Q: The target is a putative IMPACT (Imprinted ancient) family translation regulator from Deinococcus, possibly just one domain of it.

Target sequence: MNLGTGGLVRAYGGTAAACLSAAPRTLVRPRQTLTVSVPFEHVGALYHLLGTLDTVRGEETYGAHGVTLGAQLYPEDAGAFTRHLLDATRGAAVIEHGRGGA

Starting minibinder: GPAKLTKEDLEIAENMMKNMRRQVKAQGIEVDMEEIKKAAMKLYEERPPKEGALGAYMRLFFEALMAYIAANQ

Predicted starting complex, target first:
């Protein structure tokens, strides 16, 4: 049984993005999106590592595999995060970069 | 000695469990979270891991939650 990915996200989605339609923009630096999955055994490492960075986090989803979440990180943090998480989880983490970053 | 659930671990766990409850409730399923928490904690205390206390507890909680849901279908 997969908990909550579709419906709950839509219920809480609808973000501030709608209010940012004006152009030209902005001095705000974009973050890149990572989708991160770890087995439950490594969830502490995931949360600890995210806690050291300036991130915007989506809601977690849970399954037999463990925990999956989306995280938005500054580009300069993403490489180190990936290395540290893979090291801390002995390669068990799965990290996917956002598809449609453009 | 064996790993203990720290105060920080328990705070993280509580947030994860609230999140799971919300997702399950959105699917129309009611669960007794306190009963599931107690069951998971009892199992955790019987065989505490050397490392990864938060992860071990949350796996037991998730499995107990899934068993509870399956029993109510």
């Amino acid at each position: 049984m997969n908990l909550g990915t579709g419906g709950l996200v839509r219920a809480y989605g609808g973000t501030a993005a709608a209010c940012l339609s004006a152009a030209p923009r902005t001095l705000v630096r974009p973050r890149q999106t990572l989708t991160v999955s770890v087995p439950f055994e490594h969830v502490g490492a995931l949360y600890h590592l995210l806690g050291t960075l300036d991130t915007v986090r989506g809601e977690e989803t849970y399954g037999a595999h463990g925990v999956t979440l989306g995280a938005q990180l500054y580009p300069e943090d993403a490489g180190a995060f990936t290395r540290h998480l893979l090291d801390a989880t002995r390669g068990a983490a799965v990290i996917e970069h956002g598809r449609g970053g453009a | 000695g064996p790993a203990k659930l720290t105060k920080e671990d328990l705070e993280i766990a509580e947030n994860m469990m609230k999140n799971m409850r919300r997702q399950v409730k959105a699917q129309g399923i009611e669960v007794d979270m306190e009963e599931i928490k107690k069951a998971a904690m009892k199992l955790y205390e019987e065989r505490p891991p050397k490392e990864g206390a938060l992860g071990a507890y949350m796996r037991l909680f998730f499995e107990a939650l899934m068993a509870y849901i399956a029993a109510n279908q």

All structures and binding effects discussed here are computed predictions, not measurements.

What does R22->V, in the binder's first helix, do in the first trial?

A: Predicted binding is essentially unchanged. The arginine forms a salt bridge with target E59, while valine makes no lasting contact with the target. That charge pair appears dispensable, and the starting design remains the best design so far.

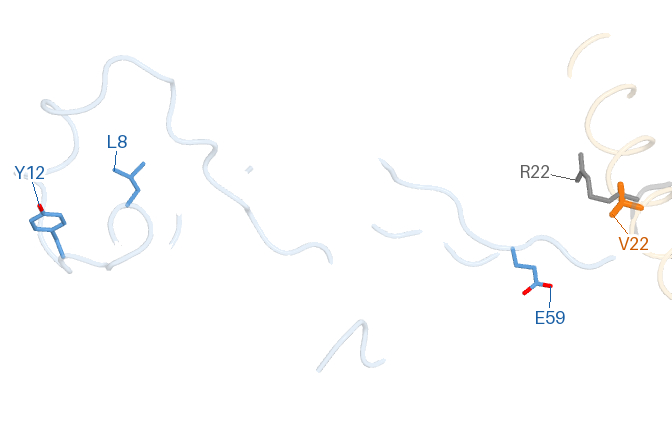
R22->V near target L8, Y12 and E59, with the old side chain in gray, the new one in orange and target residues in blue. Throughout, dashed lines are the polar contacts of just the one model drawn; a bond that most other predictions lack is treated as absent in the text.

Q: What about G55->K, in the third helix?

A: Predicted binding is far weaker. Binder G55 only grazes target F40, E41 and V43, and with lysine the binder has no reliably predicted placement. Glycine has no side chain, so it may let the helix approach where a long one cannot fit. G55 stays.

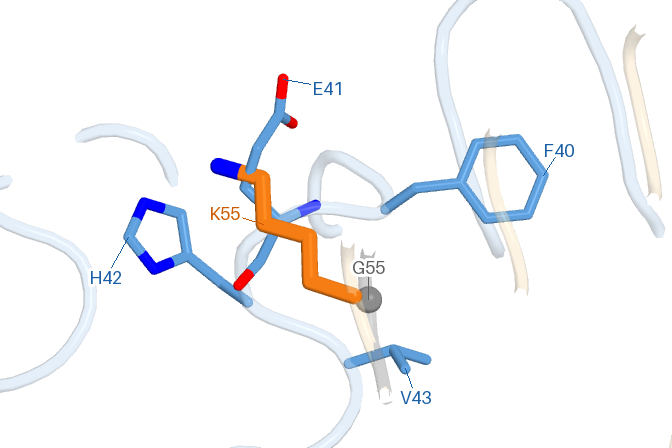
G55->K, overlaid on the earlier pose, beside target F40, E41, H42 and V43.

Q: How does I12->F, in the first helix, fare?

A: It is expected to bind about as well as the starting design. Isoleucine rests against target Y47, and the larger phenylalanine reaches V43 too. Elsewhere, binder Q23 and R59 gain hydrogen bonds while R22 loses its salt bridge. The position seems to tolerate either hydrophobic residue, and I12 is kept.

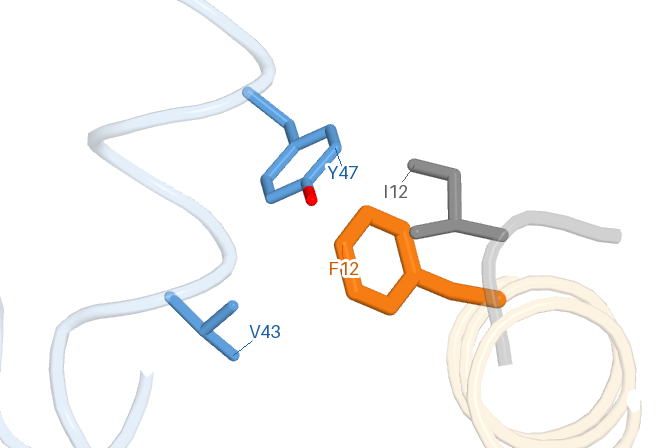
I12->F with target V43 and Y47.

Q: And E45->K, a charge reversal in the second helix?

A: Predicted binding holds level, so the substitution is not adopted. Neither side chain has a persistent contact with the target. The salt bridge between binder R59 and target E41 disappears, which suggests that it also contributes little.

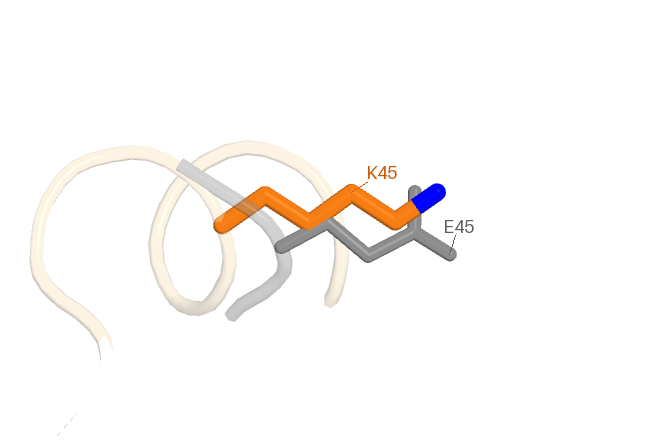
E45->K, with no target residue close enough to be drawn.

Q: What happens with F62->W, in the binder's third helix?

A: This substitution is predicted to boost binding. Tryptophan lies against target F40, Y62 and G63, as phenylalanine does, but its broader ring system probably covers them more fully. Binder Q23 also adjusts, touching target T61 and moving its hydrogen bond from the backbone of target E60 to that of Y62. The W62 variant becomes the best design so far.

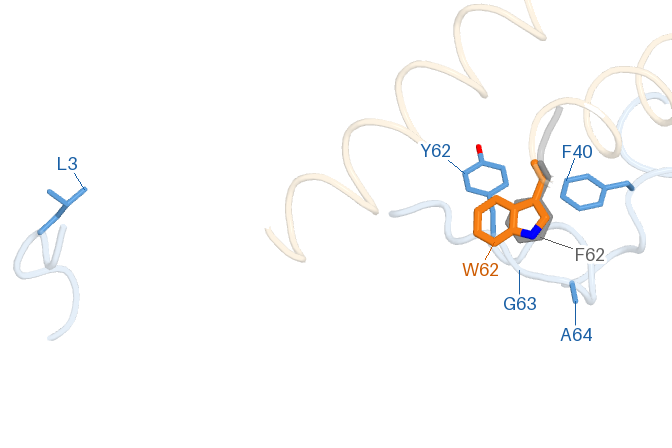
F62->W among target L3, F40, Y62, G63 and A64.

Q: Working from that design, what does W62->N do?

A: It is expected to be a much weaker binder. Asparagine keeps only target F40, losing Y62 and G63. Binder Q23 also lets go of target T61, and binder R59 of F40. A small polar side chain seems a poor substitute for a wide ring on this aromatic surface, so W62 stays.

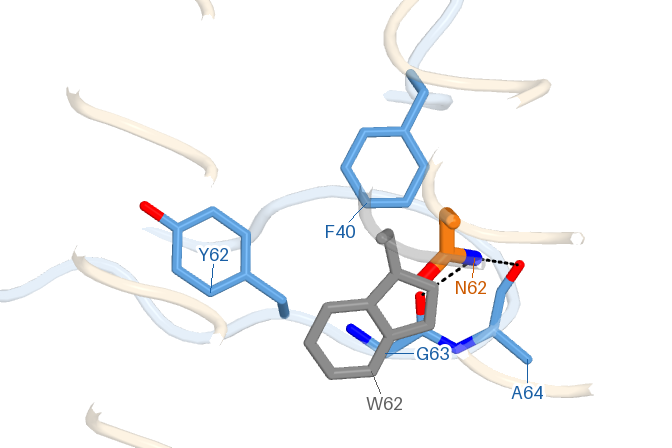
W62->N with target F40, Y62, G63 and A64.

Q: And W62->M?

A: Predicted binding falls sharply, and the substitution is dropped. Where tryptophan spans target F40, Y62 and G63, methionine leaves the binder's placement uncertain. Methionine is hydrophobic but slender and flexible, so the site probably needs size and a flat shape as well.

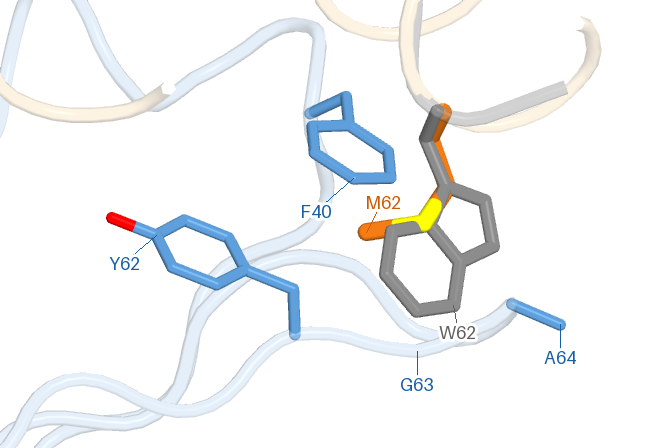
W62->M, overlaid on the earlier pose, near target F40, Y62, G63 and A64.

Q: What comes of Q23->V, in the first helix?

A: It is predicted to diminish binding greatly. Glutamine sits against target T61 and Y62 and hydrogen bonds to the Y62 backbone. Valine cannot form that bond, and the binder shifts, leaving V23 against target V9, R10 and A11. Q23 may help fix the binder's position, and it is retained.

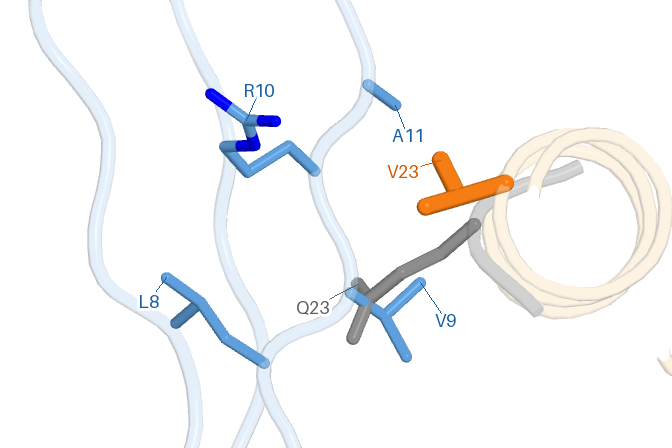
Q23->V near target L8, V9, R10 and A11, with the old binder overlaid on the new pose.

Q: How about M16->Q, in the same helix?

A: Predicted binding is far weaker, so M16 stays. Methionine nestles among target V43, Y47 and Y62. Glutamine loses V43 but hydrogen bonds to Y47, E60 and Y62. Meanwhile binder M20 loses target F40, and binder Q23 leaves T61 and returns its hydrogen bond to the E60 backbone. The new bonds apparently cannot repay the lost hydrophobic contact, perhaps because burying an amide means stripping away its water.

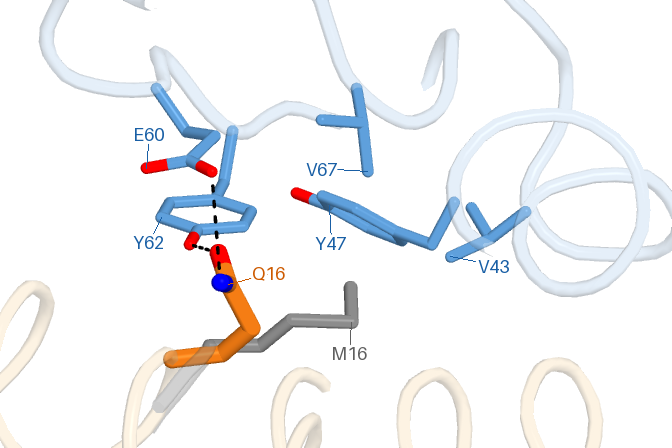
M16->Q among target V43, Y47, E60, Y62 and V67.

Q: What does the trial of N19->I, one turn along, show?

A: This variant is expected to be a weaker binder and is set aside. Asparagine hydrogen bonds to target E60 and touches Y62. Isoleucine touches both, but its side chain cannot hydrogen bond. Placing a nonpolar group beside the charged glutamate may account for the loss.

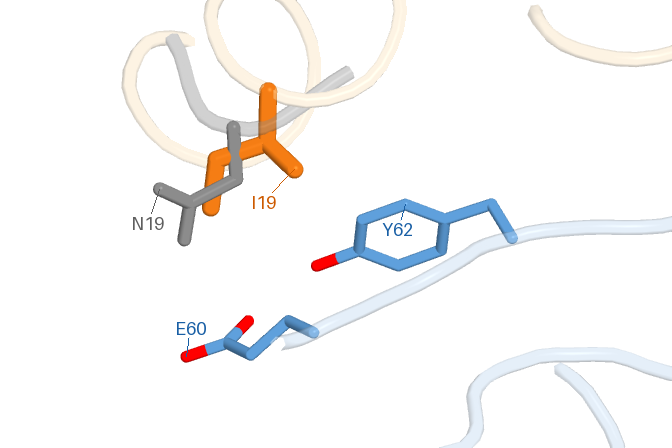
N19->I with target E60 and Y62.

Q: And Q23->I?

A: Predicted binding is weaker, though the drop is smaller than with valine. Isoleucine keeps contact with target Y62 but loses T61 and the backbone hydrogen bond, and the binder again shifts. Both branched, nonpolar replacements point to a need for glutamine's reach and amide group, so Q23 remains.

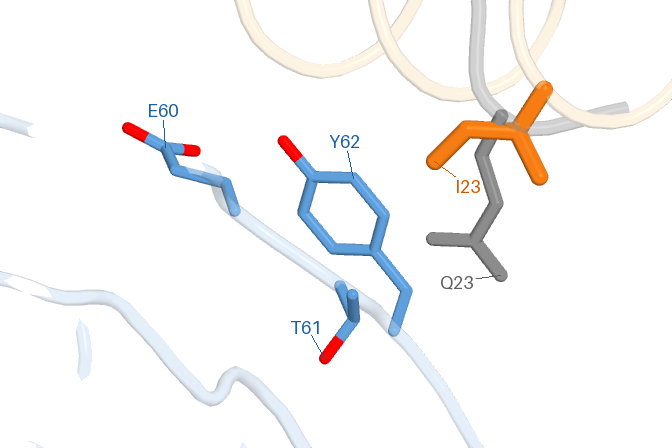
Q23->I with target E60, T61 and Y62.

Q: What is the effect of G55->Y?

A: It is predicted to diminish binding severely. In place of glycine's light touch on target F40, E41 and V43, tyrosine yields no dependable binding arrangement. A charged chain and an aromatic ring have similar effects, so lack of room is the likely cause. G55 is kept.

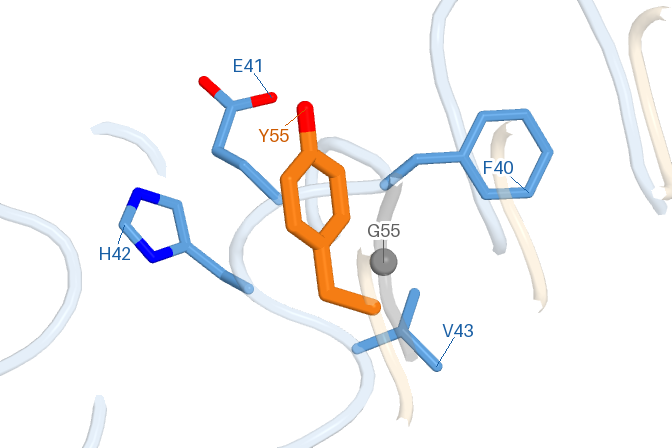
G55->Y, overlaid on the earlier pose, beside target F40, E41, H42 and V43.

Q: What about its neighbor, with L54->F?

A: Predicted binding is weaker, and L54 stays. Leucine meets target V43, and phenylalanine adds F40. However, binder M16 loses target Y47, while binder Q23 loses T61 and trades the Y62 backbone for that of E60. The ring may unsettle the first helix, costing more than its extra contact provides.

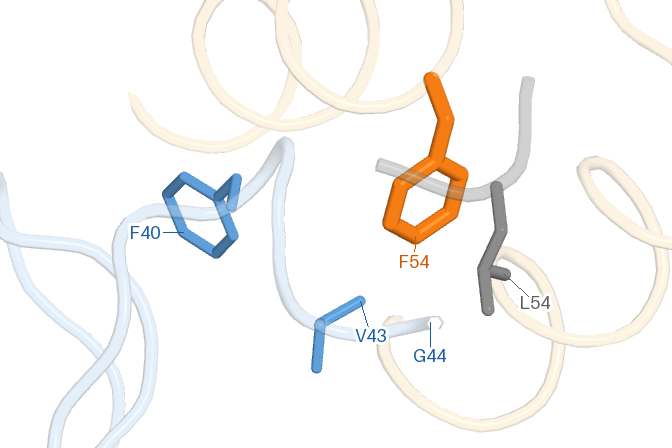
L54->F with target F40, V43 and G44.

Q: How does R59->V, in the binder's third helix, turn out?

A: Predicted binding is stronger. In the W62 design, arginine touches target F40 but has no salt bridge with E41 to lose. Valine sits against both residues. Binder L54 now reaches target G44, binder M58 moves from F40 to V43, and binder Q23 gives up T61. The compact side chain may let the third helix settle more snugly. With W62 and V59, this is the best design so far.

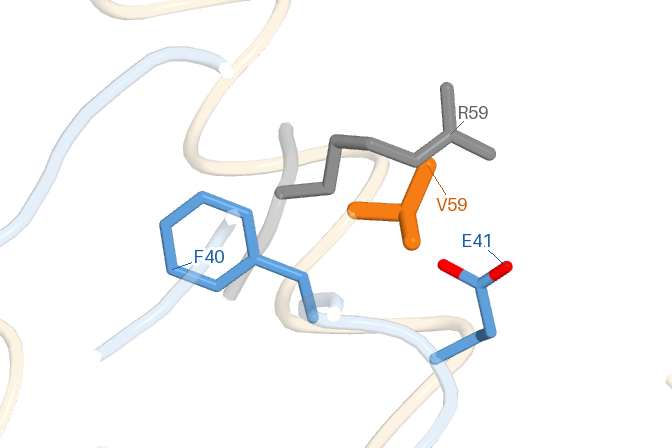
R59->V with target F40 and E41.

Q: On that background, what does L54->Y do?

A: The variant is expected to be a far weaker binder and is not kept. Leucine fits against target V43 and G44, whereas tyrosine leaves the complex without a trustworthy predicted pose. Its bulky ring and hydroxyl group may be hard to accommodate there.

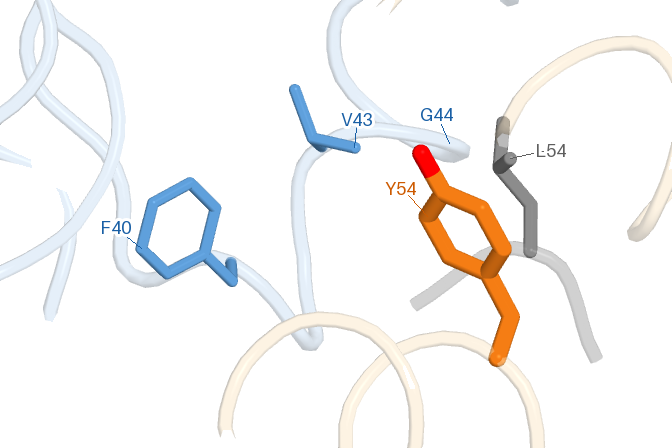
L54->Y with target F40, V43 and G44.

Q: And L54->Q?

A: Predicted binding drops steeply, so leucine remains. Glutamine swaps the contacts with target V43 and G44 for a hydrogen bond to the F40 backbone. Binder I12 and M16 both lose target Y47, binder M58 regains F40, and binder Q23 bonds to target E59 and the E60 backbone instead of the Y62 backbone. A polar residue here seems to disrupt the hydrophobic fit across both helices.

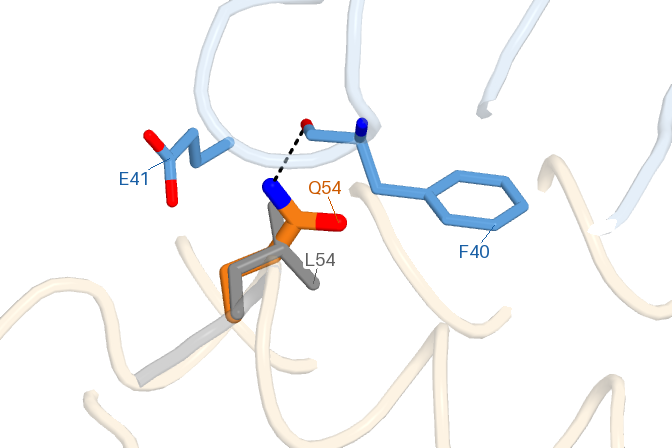
L54->Q near target F40 and E41, with the old binder overlaid on the new pose.

Q: What happens with W62->F, now that V59 is present?

A: Predicted binding is much weaker, and W62 is retained. Tryptophan covers target F40, Y62, G63 and A64, while phenylalanine misses Y62. Binder N19 and Q23 both lose their hydrogen bonds to that tyrosine, with Q23 turning to the E60 backbone. This suggests that the larger ring also supports the first helix's grip on target Y62.

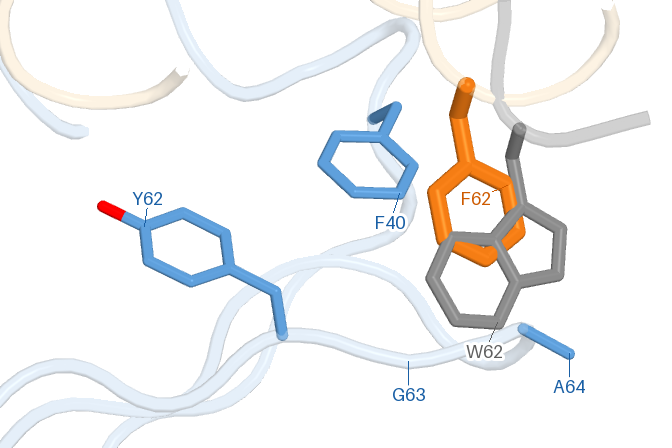
W62->F with target F40, Y62, G63 and A64.

Q: How does L54->M fare?

A: It is predicted to diminish binding, so L54 stays. Methionine touches target V43 and G44 just as leucine does, and binder M58 gains target F40. The contacts do not explain the loss.

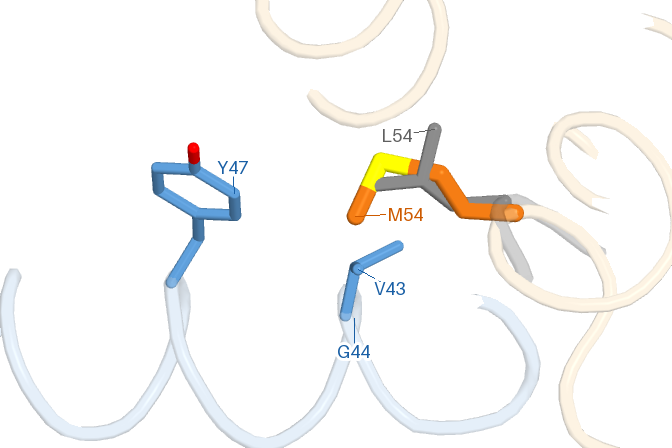
L54->M with target V43, G44 and Y47.

Q: Which design is best overall?

A: The one carrying F62->W and R59->V. Its modelled interface is confident, and its predicted binding is far stronger than the starting design's.

Final sequence: GPAKLTKEDLEIAENMMKNMRRQVKAQGIEVDMEEIKKAAMKLYEERPPKEGALGAYMVLFWEALMAYIAANQ

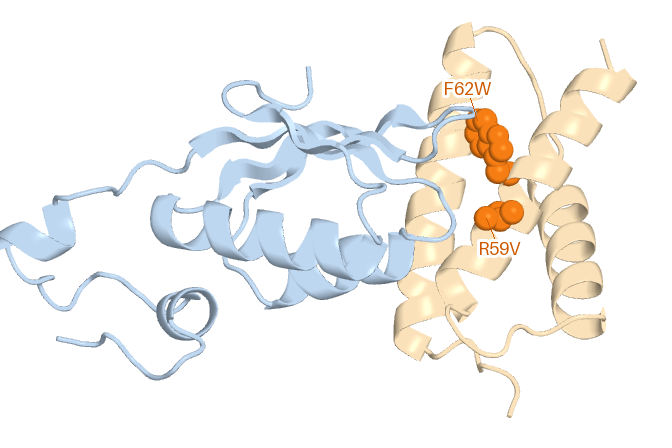
The final complex, with the target in pale blue, the binder in pale orange and the substituted side chains W62 and V59 as orange spheres.

Q: What does this target want from a binder?

A: The predictions favor hydrophobic coverage of target F40, V43, Y47 and Y62, with well-placed polar groups around Y62. On the binder's third helix, that means tryptophan at 62, compact valine over arginine at 59, leucine at 54 and glycine at 55. On its first helix, they favor methionine at 16 and the hydrogen-bonding amides N19 and Q23. Binder position 12 accepts isoleucine or phenylalanine against target Y47. Binder M20 and M58 add hydrophobic contact, though neither is varied here.

The predictions argue against bulky residues at binder position 55, aromatic residues, glutamine or methionine at 54, glutamine at 16, branched nonpolar residues at 19 or 23, and shrinking the tryptophan at 62. The salt bridges to target E41 and E59 appear expendable, and extra contacts or hydrogen bonds are not expected to help if they disturb the hydrophobic fit.